Side-chain replacements in a nanobody against a bacterial AIM24 family protein

The site on this bacterial AIM24 family protein posed a mixed chemical problem. Its strands and loops set small nonpolar residues among charged ones, so a binder had to cover greasy patches without leaving polar groups buried and unpaired. All structures were computed, and every reported effect rested on a modelled interface rather than a measurement.

Target sequence: MASRSLGRTDGEVNYGMDQPLSPPRLLPTTETSGQAPGVGYAISGELVPILHVRLDGRVPVFFEHHVVLWKNPDLQIGIHPLRGGFKRVVAGMPIVLTETQSPGEIAFSRDGAGHLFALHLNPGMAIQVREHQYLAATGNLDYTFTRQRGIANMLVGGNGFFVDRFAATNSEGVVWLHGYGNVFEKVLAPGKQIDVEPGGWIYRDDTVEMEVQMYGLKTGMLGGTSLVFNRFTGPGRVGIQSMYLHLPTSD

Starting nanobody sequence: QVQLQESGGGLVQPGGSLRLSCAASGRSFSILSASWFRQAPGKEREFVATALRSVDETFYADSVQGRFTVSRDNAKNTVYLQMNSLKPEDTAVYYCAIKLVTKEGTTPPYWGQGTQVTVSS

A model of the two together, with the target as the first chain:
Amino acid sequence: MASRSLGRTDGEVNYGMDQPLSPPRLLPTTETSGQAPGVGYAISGELVPILHVRLDGRVPVFFEHHVVLWKNPDLQIGIHPLRGGFKRVVAGMPIVLTETQSPGEIAFSRDGAGHLFALHLNPGMAIQVREHQYLAATGNLDYTFTRQRGIANMLVGGNGFFVDRFAATNSEGVVWLHGYGNVFEKVLAPGKQIDVEPGGWIYRDDTVEMEVQMYGLKTGMLGGTSLVFNRFTGPGRVGIQSMYLHLPTSD
Amino acid sequence: QVQLQESGGGLVQPGGSLRLSCAASGRSFSILSASWFRQAPGKEREFVATALRSVDETFYADSVQGRFTVSRDNAKNTVYLQMNSLKPEDTAVYYCAIKLVTKEGTTPPYWGQGTQVTVSS
Repeated sequence: MASRSLGRTDGEVNYGMDQPLSPPRLLPTTETSGQAPGVGYAISGELVPILHVRLDGRVPVFFEHHVVLWKNPDLQIGIHPLRGGFKRVVAGMPIVLTETQSPGEIAFSRDGAGHLFALHLNPGMAIQVREHQYLAATGNLDYTFTRQRGIANMLVGGNGFFVDRFAATNSEGVVWLHGYGNVFEKVLAPGKQIDVEPGGWIYRDDTVEMEVQMYGLKTGMLGGTSLVFNRFTGPGRVGIQSMYLHLPTSD
Repeated sequence: QVQLQESGGGLVQPGGSLRLSCAASGRSFSILSASWFRQAPGKEREFVATALRSVDETFYADSVQGRFTVSRDNAKNTVYLQMNSLKPEDTAVYYCAIKLVTKEGTTPPYWGQGTQVTVSS
């Protein structure tokens, strides 16, 4: 069962071609807890919450660099080059994989005010996560990354952005994400669309397509986020943050 | 890799009901989305219904909303389309389409061969 089936509160939603677009919906922001095989977790705090994870050792937890807030001293951590990580280079450095290697407790936080939340992935689910929004994930999920390309990259001089992808092909796992400010979710019916500021999306289901949309430009020569949007086409979820990051500086 | 077999079509009078089945065979797999499309003679194939794993939701074309119900049985790798209050306008070949999740991405749709539904007096 998907983690969102019990929380749907929707009334009539129609995003047909001639209907007004309903706004994305605020994700609940209360203290939360949950579990998956080998992992228990709790999220607490306001403004800059903390993710606390307890591990029994059955699966590792993978996490981003510089997000560990505290851990038990005897909890072991490993750092390895990411398999295929030499092809994903940021600022001239290879991407590394950081993971837990023992049972114990570990806590994570992020570098800005916002919302921390869990996405449970059951077999058949896959999501793509905007660069730098991923916090931690259970190691039984399939993790990969891809380069995103488009006109927005030309505007900032880059060759694209990396997207983290998490998929559950065999068993349930959890991905913990951070969103700056408040986090909203839009569920798109097949063929329905929403345009989102490039720094304002967090995650999307694999079924959601994304493309660059430009307004008021003949050649794409203008900077600034108000002239460029990412267009998302359903079916599926799009996660949105209300305090968005401007496009990253060029690689 | 994955083969789909639709069944349950046939001839029915207006106002009647039919239940289409789409059985997936092959390897064990995790279905990301299961959809139904239809194509009437001389027309383009059109969307009918879909069931998404990620949001545990179903979506319907306006023309079938309230009359058709899509469902899935993950244990049997089978998708169903319950069609009630059928109208002559529903006459078409109905196709099942399934997408799977893999470690590297989402597959292109696998299509069934289609099953004929005819609604007439």

Numbering ran sequentially along each chain, without an antibody scheme. The starting nanobody, which had no reliable pose on the target, served as the first lead.

The first trial made p.Phe59Met in CDR2, where no contacts could yet be assigned. Its predicted consequence for complex formation was a loss. The methionine variant also lacked a reliable pose, so contacts offered no explanation.

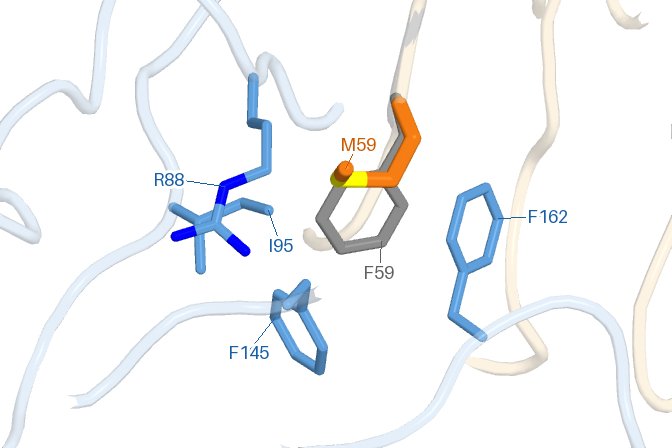
The p.Phe59Met replacement near target Arg88, Ile95, Phe145 and Phe162, with the old binder laid onto the new pose, the old side chain gray, the new one orange and target residues blue. Here and below, any dashes link polar atoms that lie close in one sampled model; the text follows the consensus of the predictions, so the two can differ.

In CDR1, p.Ser30Lys changed another residue with no assignable partner. It seemed to diminish predicted affinity. The pose remained uncertain, and the starting sequence was kept.

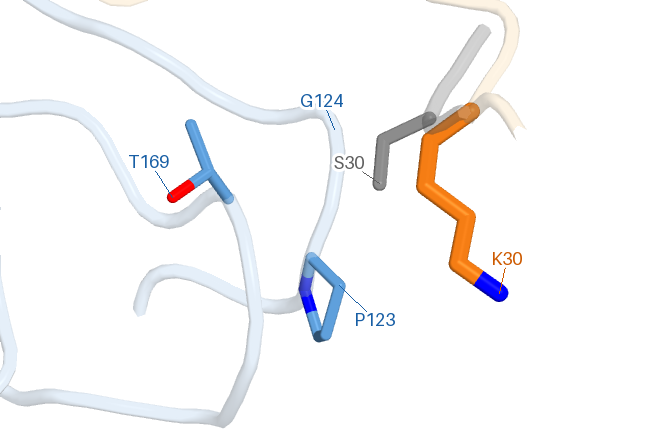
The p.Ser30Lys replacement near target Pro123, Gly124 and Thr169.

The p.Pro109Tyr replacement altered CDR3, likewise without known contacts. The modelled consequence was greatly strengthened binding, and the variant became the current lead. A credible pose emerged, with Tyr109 resting against target Asp10. That contact seemed too modest to explain the gain; removing proline's backbone constraint may also have let the loop settle differently.

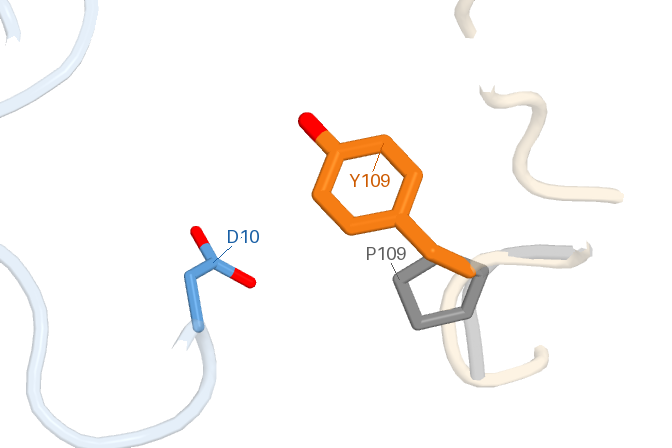
The p.Pro109Tyr replacement beside target Asp10, with the old binder laid onto the new pose.

Next came p.Leu52Gln, at a CDR2 leucine lying against target Thr207 and Pro235. For complex formation, the prediction was a large loss. The pose became unreliable, plausibly because a polar amide was a poor substitute for leucine against a proline ring.

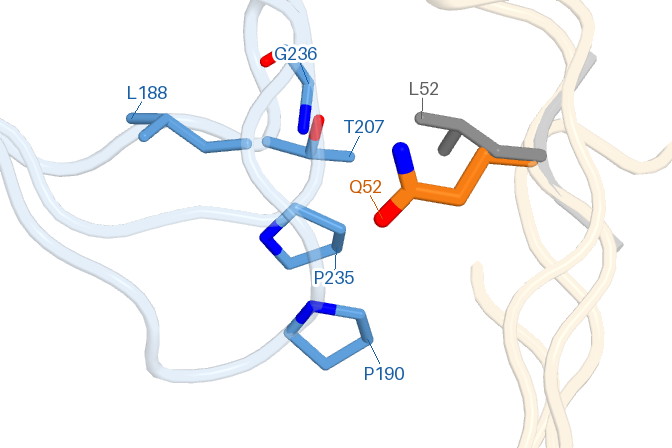
The p.Leu52Gln replacement near target Thr207 and Pro235, with the variant laid onto the earlier pose.

The p.Ser30Lys replacement was tried again on the current lead, where Ser30 hydrogen-bonded to the backbone of target Thr169. It appeared to diminish predicted affinity sharply. No dependable pose remained. A long, charged lysine probably could not fit where a short hydroxyl had approached the target's main chain.

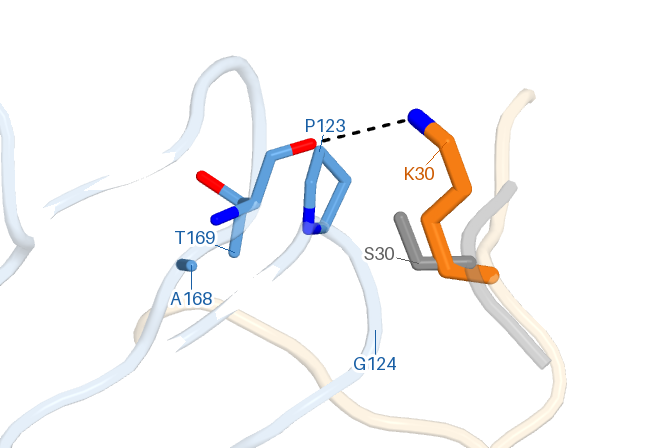
The p.Ser30Lys replacement near target Pro123, Ala168 and Thr169.

In CDR2, p.Val55Ile enlarged a residue that touched target Val187 and Arg237. The computed consequence was essentially preserved binding, and the lead stayed unchanged. Isoleucine kept both partners, suggesting room for an extra carbon. Binder Ser30 lost its bond to Thr169, hinting that the lysine's cost there had involved more than that bond alone.

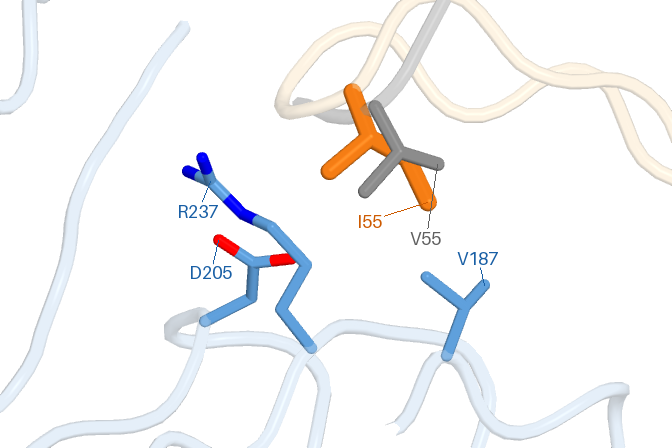
The p.Val55Ile replacement near target Val187, Asp205 and Arg237.

The p.Lys103Met replacement removed a CDR3 charge. Lys103 lay against target Asp142, and its backbone hydrogen-bonded to target Arg165. The predicted result for complex formation was a loss. Methionine still touched Asp142, but the backbone bond disappeared, as did the bond from binder Thr106 to target Asp206. A positive charge near the aspartate may have helped position the loop.

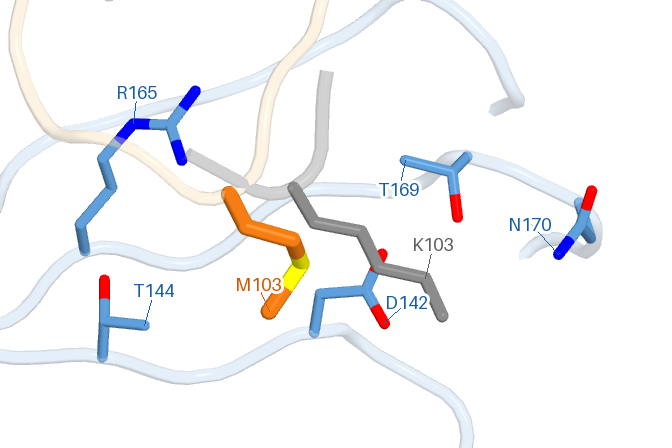
The p.Lys103Met replacement near target Asp142, Thr144 and Arg165.

In CDR1, p.Ile31Val shortened a residue that only grazed target Gly124. It seemed to leave predicted affinity intact and was not adopted. Valine brushed both Pro123 and Gly124, and such marginal contact probably made the missing carbon unimportant.

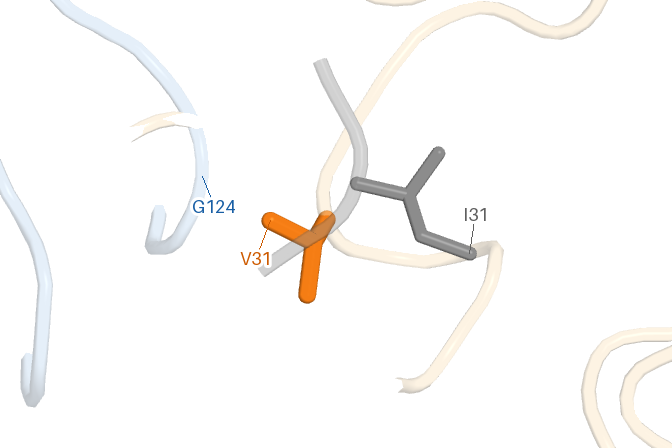
The p.Ile31Val replacement beside target Gly124.

The neighboring p.Leu32Asn replaced a leucine that rested on target Thr207. Its modelled consequence was strengthened binding, making this the current lead. Asn32 hydrogen-bonded to the backbone of target Gly124. Binder Ser30 gained contact with Pro123, and the Thr106 backbone bonded to Asp206, while binder Arg45 and Glu46 left target Asn14 and Leu52 left Thr207. Glycine leaves its main chain accessible, which likely suited a short amide, although the wider adjustment may have contributed.

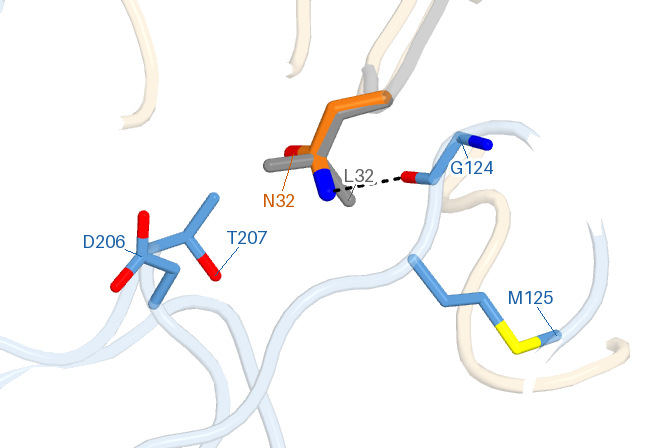
The p.Leu32Asn replacement near target Gly124, Met125, Asp206 and Thr207.

In CDR3, p.Glu104Pro changed a residue in only glancing contact with target Arg165. The computed effect on complex formation was a large loss. The pose was no longer dependable. Proline restricts the backbone and lacks an amide hydrogen, so it may have distorted the loop beside Lys103; loss of the negative charge could also have mattered.

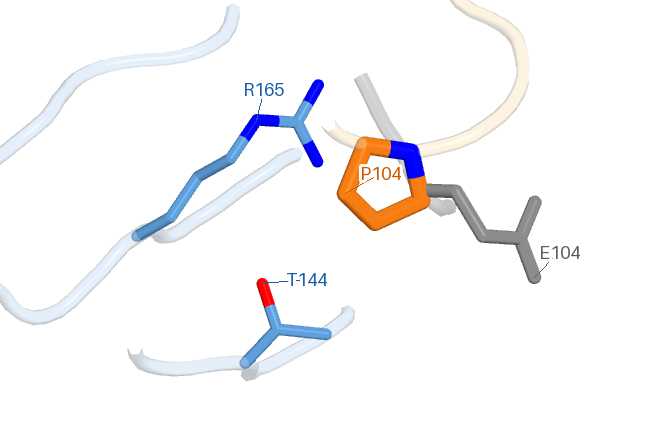
The p.Glu104Pro replacement near target Thr144 and Arg165, with the variant laid onto the earlier pose.

The p.Val101Leu replacement lengthened a CDR3 side chain seated on target Gly124, Met125 and Ala126. It seemed to diminish predicted affinity. Leucine kept those partners and also reached Ala167 and Thr169, but binder Ser30 lost its contact with Pro123. The added bulk probably nudged the neighboring loop away, so touching more of the target brought no benefit.

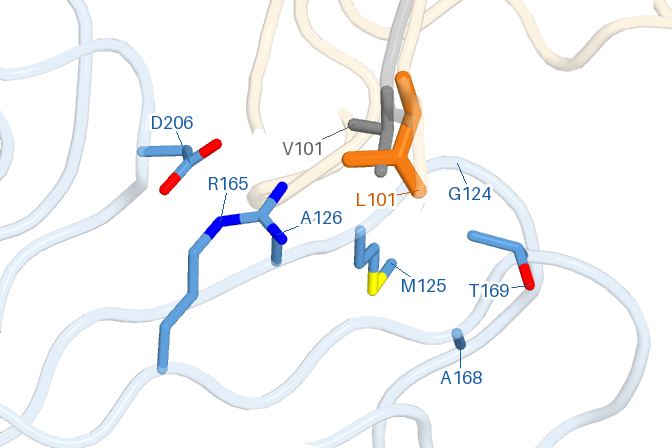
The p.Val101Leu replacement near target Gly124, Met125, Ala126 and Thr169.

At the same position, p.Val101Gly removed the side chain covering that patch. The predicted consequence was greatly weakened binding. Glycine scarcely reached Gly124, and the pose shifted: the binder's framework gained contacts with target Asn14 and Tyr15, while Thr106 lost its bonds to Asp206. With leucine also disfavored, the patch appeared to suit valine's compact, branched shape.

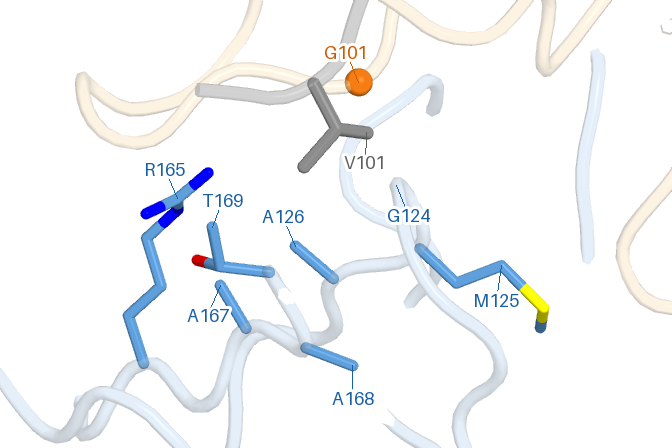
The p.Val101Gly replacement near target Gly124, Met125 and Ala126.

In CDR2, p.Ser54Ile replaced a serine hydrogen-bonded to target Asp205. The modelled outcome for complex formation was a large loss. Isoleucine pressed against Met125 and Asp205 but could not supply the bond. Covering a carboxylate with hydrocarbon while removing its partner was the likely cost.

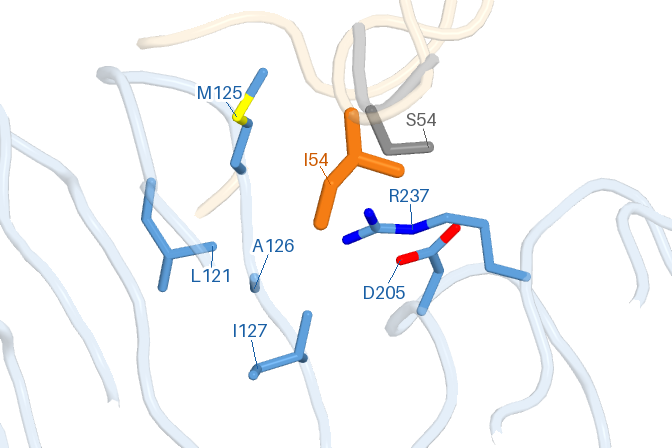
The p.Ser54Ile replacement near target Met125, Asp205 and Arg237.

The p.Phe59Tyr replacement added a hydroxyl to a ring lying across target Val187, Ala189 and Pro190. It appeared to diminish predicted affinity severely. The pose shifted, and tyrosine retained Ala189 and Pro190 but lost Val187. This nonpolar patch may have offered the hydroxyl neither room nor a partner. Methionine had also fared worse here, though without a reliable pose.

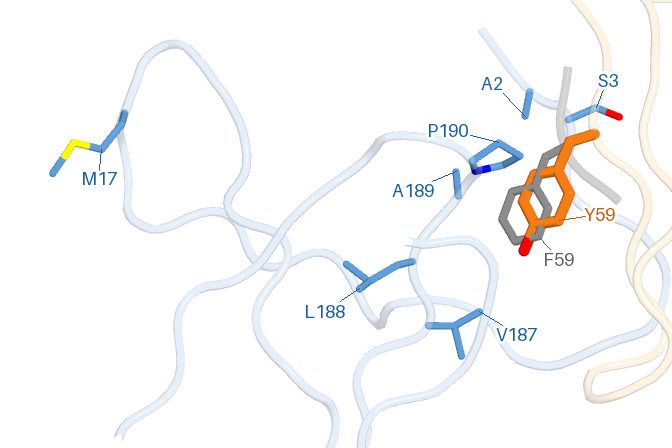
The p.Phe59Tyr replacement near target Val187, Leu188, Ala189 and Pro190.

With p.Lys103Gly, CDR3 lost the side chain that touched target Asp142, at the residue whose backbone bonded to Arg165. The computed consequence was much weaker binding. Glycine made only faint contact with Arg165, the pose moved, and binder Thr106 again lost its hold on Asp206. Together with the methionine result, this suggested that lysine's length and charge both helped steady the loop.

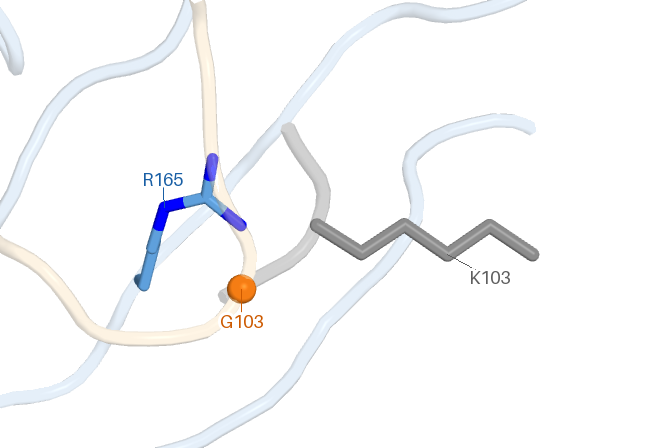
The p.Lys103Gly replacement beside target Arg165, with the old binder laid onto the new pose.

In CDR2, p.Arg53Ser shortened an arginine that hydrogen-bonded to the backbone of target Pro123 and lay against Gly124 and Met125. The predicted effect on complex formation was a gain, and the variant became the current lead. Serine kept only the Gly124 contact. The lost contacts did not explain the improvement, though a smaller residue may have eased crowding or avoided immobilizing a flexible, charged chain.

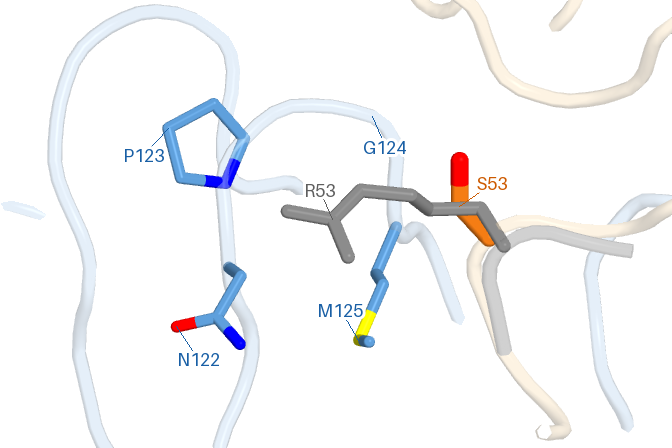
The p.Arg53Ser replacement near target Pro123, Gly124 and Met125.

The best design overall carried p.Leu32Asn + p.Arg53Ser + p.Pro109Tyr. It was predicted to bind far better than the starting nanobody, with a confidently modelled interface.

Final nanobody sequence: QVQLQESGGGLVQPGGSLRLSCAASGRSFSINSASWFRQAPGKEREFVATALSSVDETFYADSVQGRFTVSRDNAKNTVYLQMNSLKPEDTAVYYCAIKLVTKEGTTPYYWGQGTQVTVSS

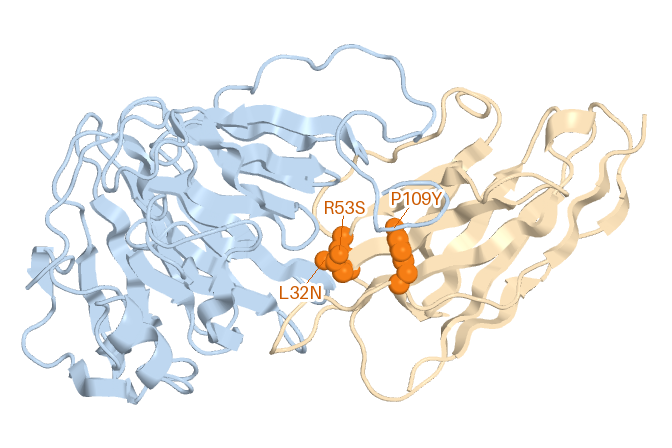
The final complex, with the target pale blue, the binder pale orange and the side chains that differ from the start shown as orange spheres.

The predictions favored short polar side chains at the target's exposed backbone and acidic groups: binder Ser30 at Thr169, Asn32 at Gly124 and Ser54 at Asp205, with a small serine at binder position 53. Nonpolar patches called for closely fitted partners: binder Val101 on Gly124 and Ala126, Leu52 on Pro235, and Phe59 along Val187 to Pro190. Valine or isoleucine served at binder positions 31 and 55. In CDR3, the models favored Lys103 beside target Asp142, with its backbone bonded to Arg165, and tyrosine over proline at 109, although Tyr109 was absent from the final contacts.

Other binder contacts went untested, including Thr102 with target Arg165, Thr106 with Asp206, and Phe47 with Tyr15, Met17 and Pro190. Binder Asp62 bonded to the backbone of target Gly16 and Asp18, despite sitting near the latter's like charge. On the binder, the predictions argued against lysine at 30, added polarity at 52 or 59, hydrophobic bulk at 54, enlarging or removing the side chain at 101, losing the lysine at 103, and proline at 104.